Biochemist: The target is galactosyldiacylglycerol synthase from Bacteroidota, possibly just one domain of it: MVKIFDLESDQFIVDLTDEEFAALAEALEEDSIGDVDYYLHVTDVEFIEEQGTSVSLIAKLKAMLEGREDREIRFQRM

The starting minibinder is: QSVAERFERMRAIRAAVRELKARVRREHRELGITSAEELLRRQGPVLAELARRNRFTEEEVRNIFRIIYKKILRVLAQ

This is the structural model for those sequences.
Amino acid sequence: MVKIFDLESDQFIVDLTDEEFAALAEALEEDSIGDVDYYLHVTDVEFIEEQGTSVSLIAKLKAMLEGREDREIRFQRM
Amino acid sequence: QSVAERFERMRAIRAAVRELKARVRREHRELGITSAEELLRRQGPVLAELARRNRFTEEEVRNIFRIIYKKILRVLAQ
């Protein structure tokens, strides 16, 4: 389970399963060794959606953006 | 706009952001730079080179600059 927080306010946004987080990281080709902050842009969601990714992950990515063009988040593994 | 081109651009943008964030952390800790203006000014030539290599638009460059400025403020607040 991976918790996602707004980077600026530290407010909790959503949980991802380990599988959902792995899919996100693979789609974006991120290696977060030593750094837990993460830049998400609406174009990332569009690209991931076009790849046929699970409906659950797409809904959570849209929730992360909350209608914004972009958002910086941080993640926390449990 | 092709899917492949948009996907590749976002990959390049995230790589540039990651590189510049690492530079900010290193320059603050290893060179002792504590001025936000100086840390930001030092990233300009590097971002310009990355933008030329990756053909970033002016809007993309401004967005990267905004992200890095926020990172600088977080680093200095530590």

Structural biologist: All the structures and outcomes here come from computation, not experiment.

Biochemist: What do R11F and K71R do to the starting binder?

Structural biologist: They are computed to be unfavorable, so the start remains the parent. Binder Arg11 in helix 1 and Lys71 in helix 3 form salt bridges with target Glu29 and Asp37. Phenylalanine cannot make such a bridge, but the candidate has no reliable placement, leaving the cause uncertain.

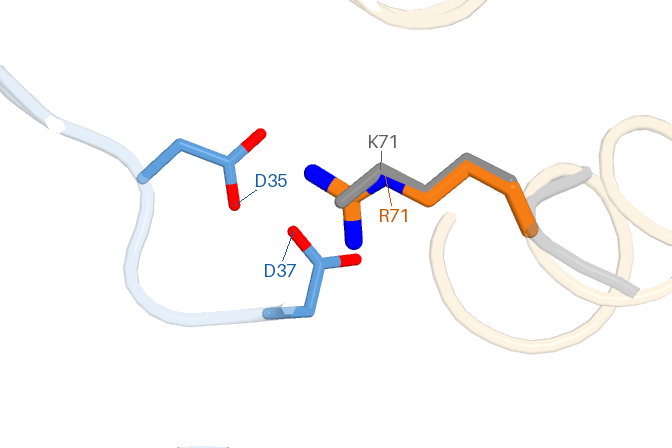
K71R is overlaid on the parent's pose near target Asp35 and Asp37, with the old side chain gray, the new orange and target residues blue. Throughout, dashed lines are the polar contacts of just the one model drawn; only those that persist from model to model count as bonds in the text.

Biochemist: How about F7H and V17I, both in helix 1?

Structural biologist: The calculation favors them, making this the new parent. Binder Phe7 lies against target Phe47; histidine keeps that contact, meets Asp44 and hydrogen-bonds to the Ala27 backbone. Binder Ile17 reaches target Tyr39, where the shorter valine has no lasting contact. Either change could supply the gain.

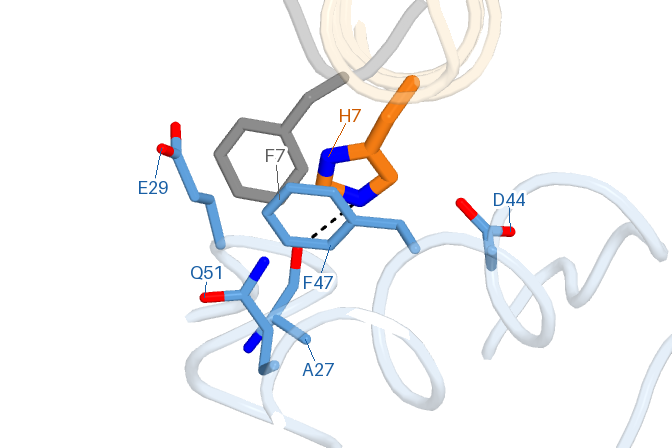
F7H is shown with target Ala27, Asp44 and Phe47.

Biochemist: And H7G, M10N and R74F together?

Structural biologist: They are expected to hurt badly and are dropped. No dependable complex emerges. Glycine removes the ring contacts just described, while the other changes replace binder Met10, against target Tyr39 and His41, and binder Arg74, against target Leu7. Stripping several contacts at once may be the problem.

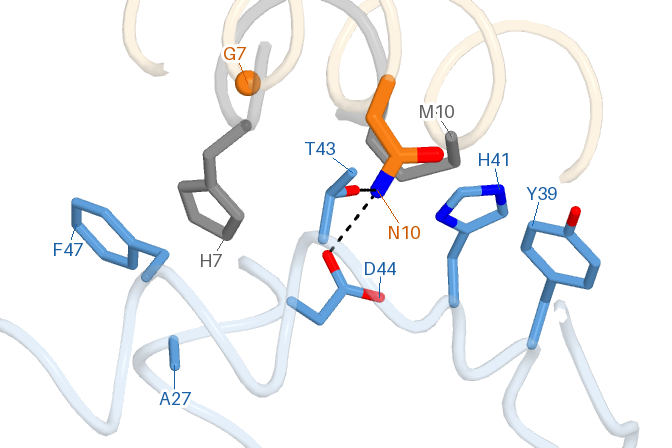
M10N and H7G appear near target Tyr39, His41, Asp44 and Phe47.

Biochemist: What happens with E19L and N63I?

Structural biologist: They are predicted to be harmless, with no gain, so the parent stays. Binder position 19 makes no stable target contact with either residue. In helix 3, Ile63 trades asparagine's hydrogen bonds to target Tyr39 and Asp70 for nonpolar contact with Tyr39, perhaps an even exchange.

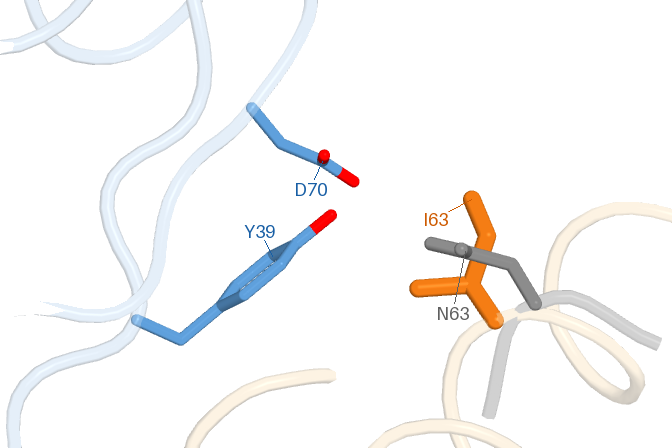
N63I is drawn beside target Tyr39 and Asp70.

Biochemist: Suppose helix 1 takes M10F and K21R.

Structural biologist: That candidate is far inferior by the score and is discarded. A rigid phenylalanine may fit target Tyr39 and His41 less well than flexible methionine, or arginine may upset binder Lys21's bridges to target Asp37 and Glu72. Without a trustworthy pose, both are guesses.

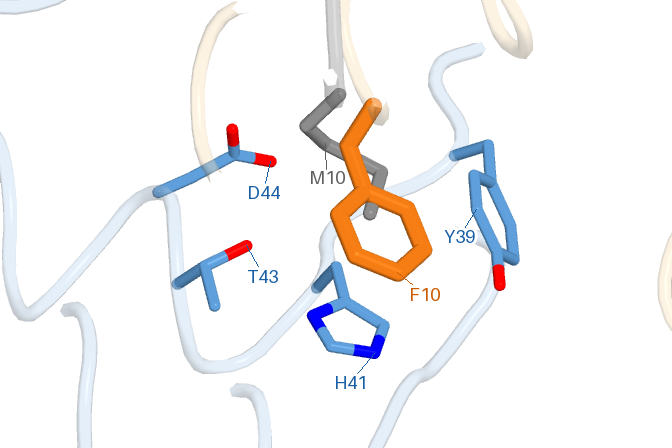
M10F is shown near target Tyr39 and His41.

Biochemist: What about H7Y, I67V and K70G?

Structural biologist: The calculation is indifferent, and the parent stands. Binder Tyr7 retains the target's Ala27 backbone bond and Phe47 contact, though not Asp44. In helix 3, Val67 still meets target Tyr39, while Gly70 gives up lysine's bridge to target Glu8, which therefore looks dispensable.

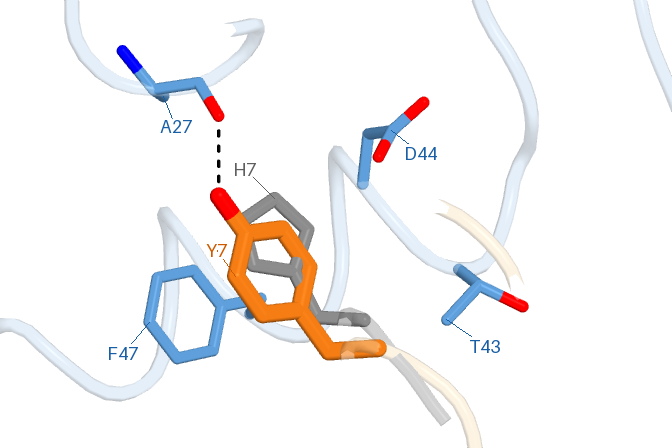
H7Y appears with target Ala27, Asp44 and Phe47.

Biochemist: And H7Y alongside R6K and K21Y?

Structural biologist: This set is predicted to be harmful and is not kept. Binder Lys6 lacks arginine's bridge to target Glu46, and Tyr7 switches its backbone bond to target Leu28. Binder Tyr21 merely grazes target Asp37, losing both of lysine's bridges. That lost charge is a plausible cause, though not an isolated one.

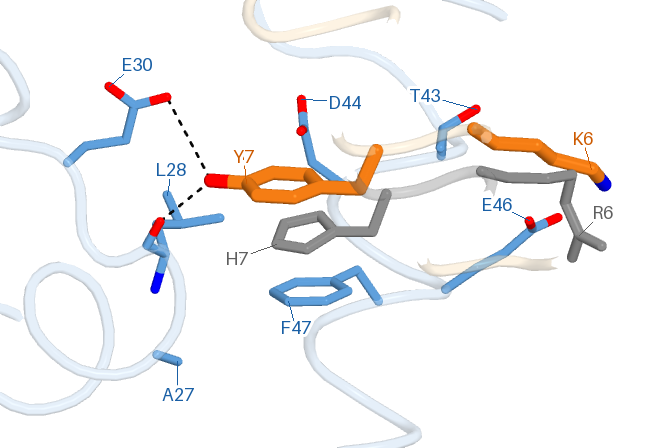
H7Y and R6K are drawn near target Ala27, Leu28, Glu46 and Phe47.

Biochemist: How do R6A and R18K fare in helix 1?

Structural biologist: They are computed to be neutral, leaving the parent unchanged. Binder Ala6 rests on target Thr43 instead of bridging to Glu46, suggesting that bridge is not essential. Binder Lys18 preserves arginine's pairing with target Glu30 and adds Asp31.

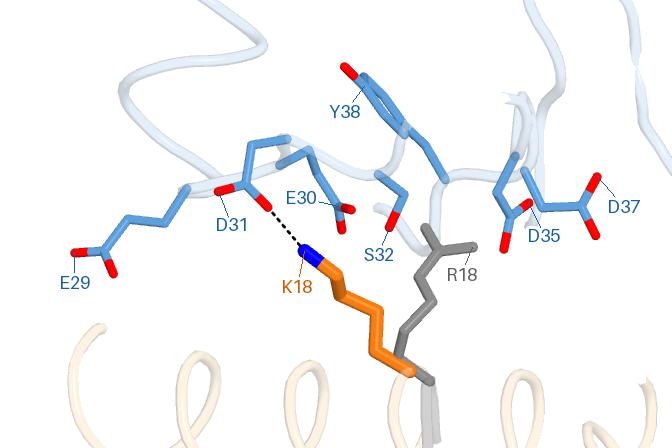
R18K is shown with target Glu30 and Asp31.

Biochemist: What of R14Y, R66S and I67F?

Structural biologist: The calculation strongly disfavors them, so they are dropped, and it finds no convincing pose. In the parent, binder Arg14 touches target Leu28 and Glu30, bonds to the Tyr39 backbone and bridges to Asp44, a network tyrosine is unlikely to reproduce. But binder Arg66's bridge to target Asp70 also goes, and Phe67 might crowd target Tyr39.

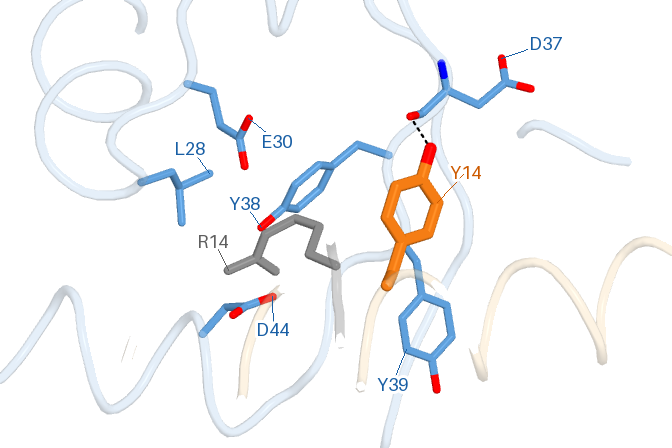
R14Y appears among target Leu28, Glu30, Tyr39 and Asp44.

Biochemist: And I17K with K70R?

Structural biologist: These are computed to be very unfavorable, and the parent stays. Binder Lys17 would put a long, charged chain where isoleucine meets target Tyr39, whereas Arg70 conserves the charge facing target Glu8. The former seems more suspect, but the placement is too uncertain to tell.

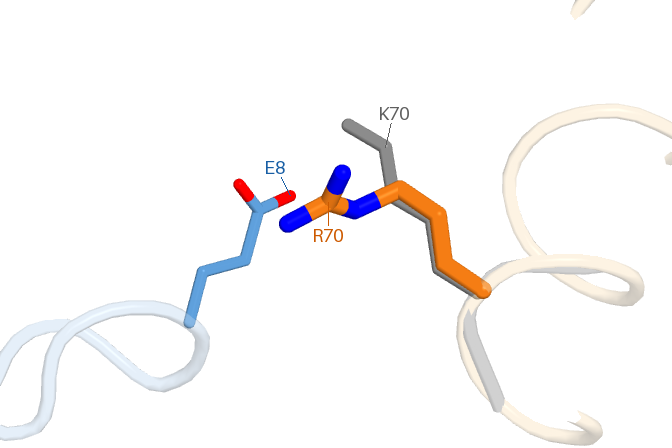
K70R is overlaid on the parent's pose near target Glu8.

Biochemist: What if binder arginines become lysines, with R6K and R11K?

Structural biologist: That is expected to help, and both changes are carried forward. Binder Lys6 lies against target Thr43 instead of pairing with Glu46, and Lys11 maintains the bridge to target Glu29. Binder Ile67 also gains contact with target Glu72. These modest shifts do not clearly explain the improvement.

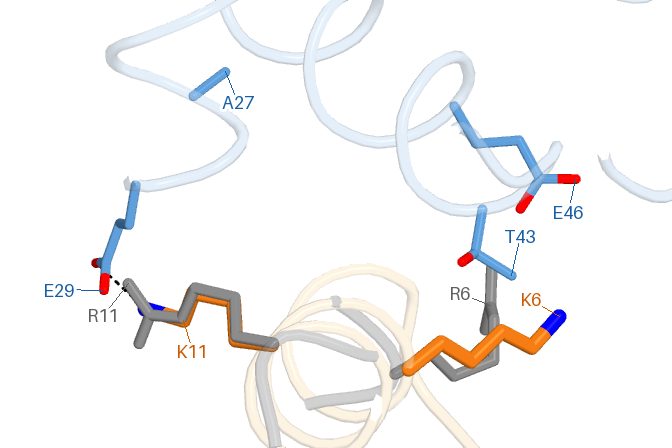
R11K and R6K are shown with target Glu29, Thr43 and Glu46.

Biochemist: How about K11Y and R74F?

Structural biologist: The candidate is inferior by the score and is set aside. Binder Tyr11 still touches target Glu29 but cannot form a salt bridge. Binder Phe74 contacts the target's Leu7, Val36 and Arg74, yet loses the hydrogen bond to the Leu7 backbone. The added ring surface apparently fails to repay the lost polar contacts.

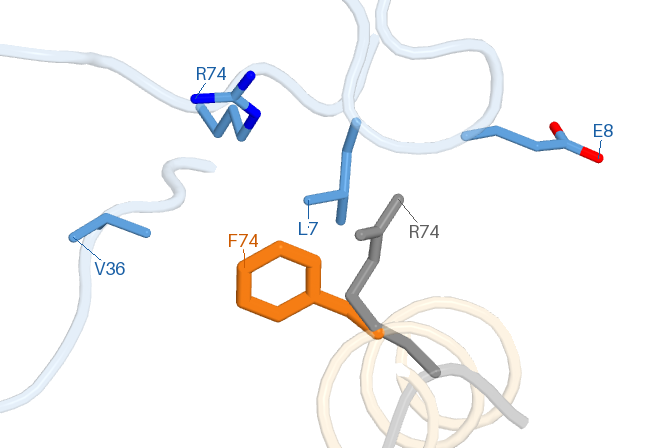
Binder R74F is drawn beside the target's Leu7, Val36 and Arg74.

Biochemist: And Q1P with R18K?

Structural biologist: They are disfavored by the calculation, so the parent holds. Neither residue at the binder's N-terminus engages the target steadily. Binder Lys18 now only brushes target Glu30, and binder Lys21 loses its bridge to target Glu72. Since Lys18 bridges well in the earlier candidate, its effect may depend on context.

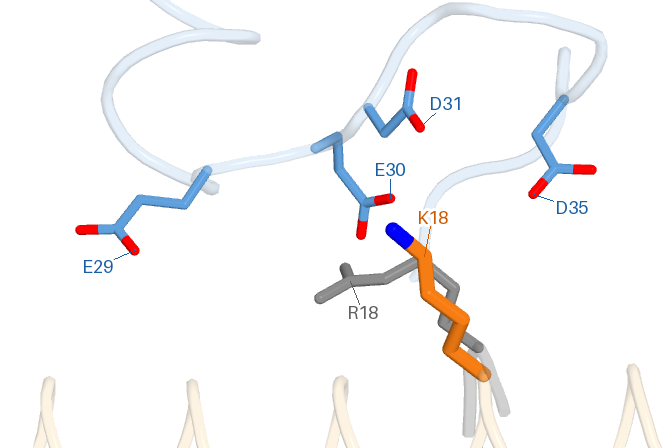
R18K appears near target Glu30, Asp31 and Asp35.

Biochemist: What do I17N and I67T do?

Structural biologist: They are predicted to be very harmful and are not kept. Both binder isoleucines lean on target Tyr39, and neither polar replacement does, although Thr67 still meets target Glu72. Binder Asn63 and Arg66 also lose their polar contacts. Releasing Tyr39 from several sides at once probably matters.

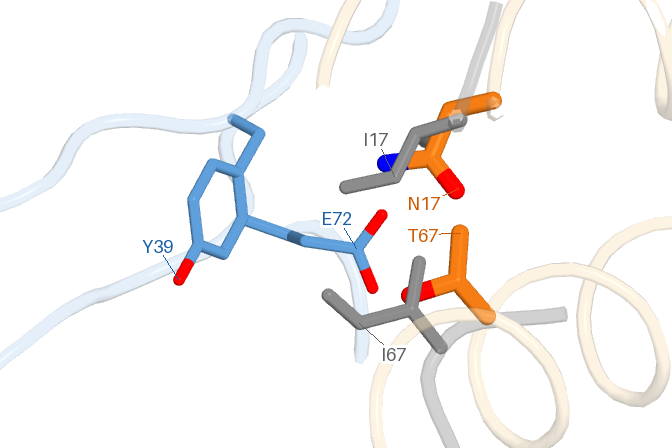
I67T and I17N are shown with target Tyr39 and Glu72.

Biochemist: What about tyrosines, with K21Y and K71Y?

Structural biologist: They are expected to hurt greatly, and the parent remains. Binder Tyr21 hydrogen-bonds to target Glu72, and Tyr71 to target Asp37, but the lysines' bridges to Asp35, Asp37 and Glu72 vanish. Binder His7 and Arg14 lose bonds to the target backbone too. Neutral rings seem poor substitutes on this acidic patch.

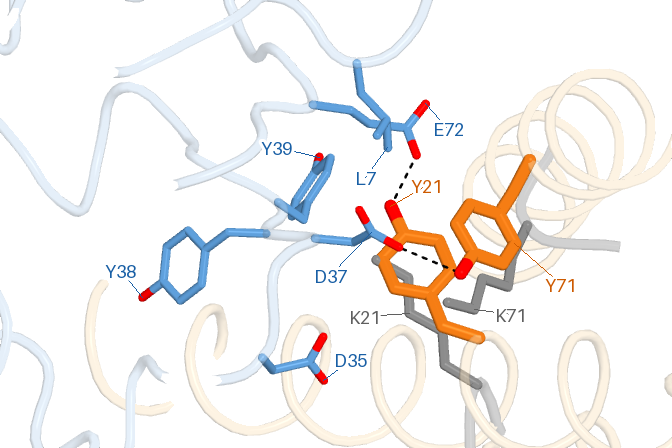
K21Y and K71Y are drawn near target Asp35, Asp37 and Glu72.

Biochemist: And exchanging the basic residues, with K71R and R74K?

Structural biologist: That is predicted to be harmless but no better, so it is not adopted. Binder Arg71 pairs with target Asp37 rather than Asp35, and Lys74 keeps the bond to the target's Leu7 backbone. Retaining the charges may explain the tolerance.

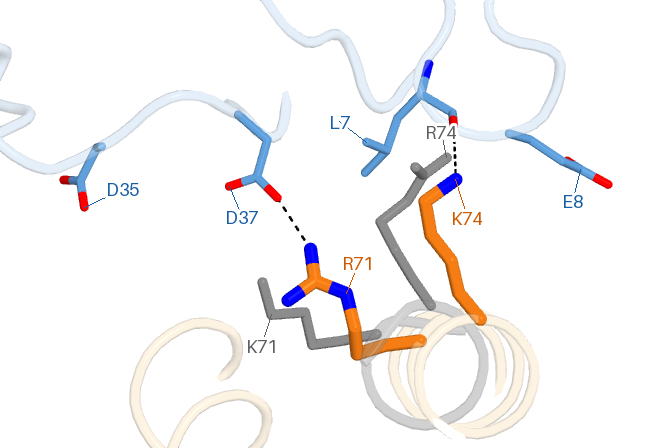
R74K and K71R appear with target Leu7, Asp35 and Asp37.

Biochemist: How does N63I fare with K70G?

Structural biologist: The pair is computed to be favorable and becomes the parent. Binder Ile63 again replaces hydrogen bonds with nonpolar contact on target Tyr39. Binder Gly70 abandons target Glu8, while binder Arg74 gains a bridge to target Glu72. Each change appears earlier in a neutral candidate, so the benefit may depend on the combination or the background.

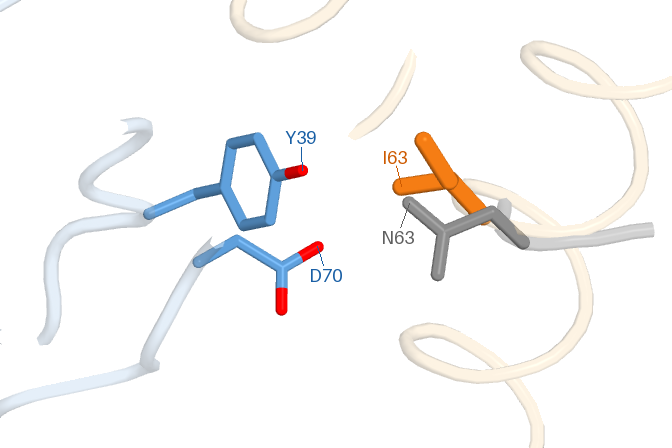
N63I is shown beside target Tyr39 and Asp70.

Biochemist: What happens with I13V, I17N and K71N?

Structural biologist: This candidate is superior by the score, and all three are kept. Binder Val13 skims target Tyr39, as isoleucine does, Asn17 loosens contact with that ring, and Asn71 loses a marginal touch on target Asp35. Elsewhere, binder Ala4, His7 and Arg14 gain contacts with target Phe47, Asp44 and Glu30, respectively, so helix 1 may settle better. Asn17 may be tolerable now because binder Ile63 and Ile67 both hold Tyr39.

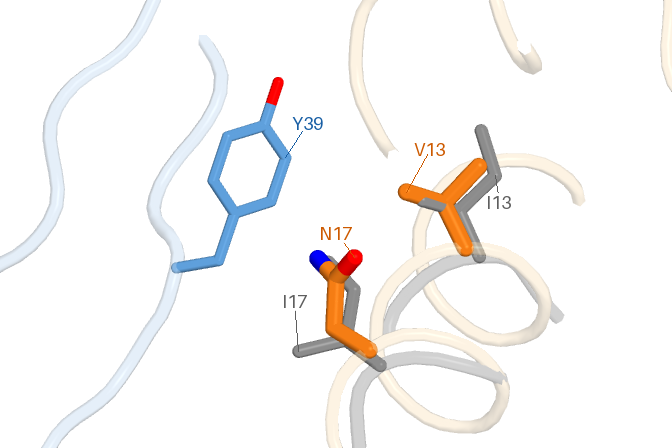
I17N and I13V are drawn with target Tyr39.

Biochemist: And E19L with I67V?

Structural biologist: They are expected neither to help nor to hurt, and the parent stays. Binder position 19 still has no lasting target contact, and Val67 meets target Tyr39 and Glu72 just as isoleucine does.

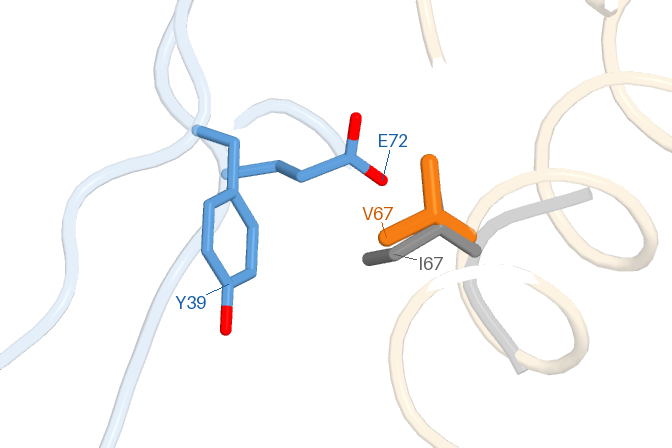
I67V appears beside target Tyr39 and Glu72.

Biochemist: Which design comes out best?

Structural biologist: The one carrying R6K, F7H, R11K, I13V, V17N, N63I, K70G and K71N, which is computed to be far superior to the start, with a confidently predicted interface: QSVAEKHERMKAVRAANRELKARVRREHRELGITSAEELLRRQGPVLAELARRNRFTEEEVRIIFRIIYGNILRVLAQ

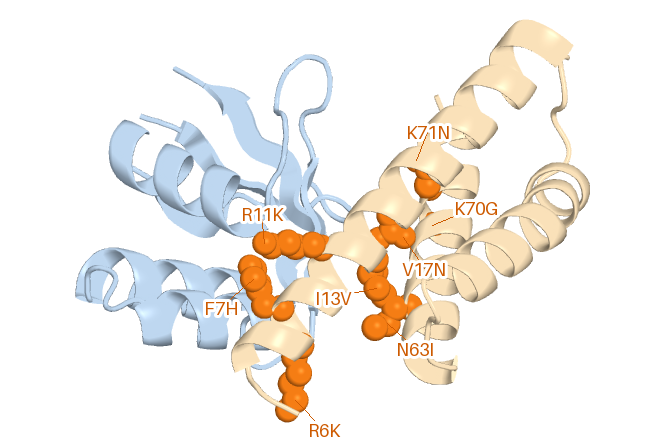
The final complex has the target pale blue, the binder pale orange and side chains differing from the start as orange spheres.

Biochemist: So what does this target want from a binder?

Structural biologist: The predictions favor positive charges facing its acidic surface, around a few nonpolar contacts. In helix 1, binder Lys11 pairs with target Glu29, Arg14 with Glu30 and Asp44, Arg18 with Glu30, and Lys21 with Asp37 and Glu72. In helix 3, binder Arg66 and Arg74 pair with target Asp70 and Glu72.

Binder position 7 suits a ring that can both meet target Phe47 and hydrogen-bond to the nearby backbone, with small Val3 and Ala4 alongside. Binder Met10 covers target His41, and target Tyr39 suits branched nonpolar residues: isoleucine at binder position 63, and isoleucine or valine at 67. The bridges from binder positions 6, 70 and 71 appear expendable.

The predictions argue against aromatics at binder positions 11, 14, 21 and 74, replacing Met10, and making 17 and 67 polar together. Those warnings come from combined changes, so none is pinned on a single residue.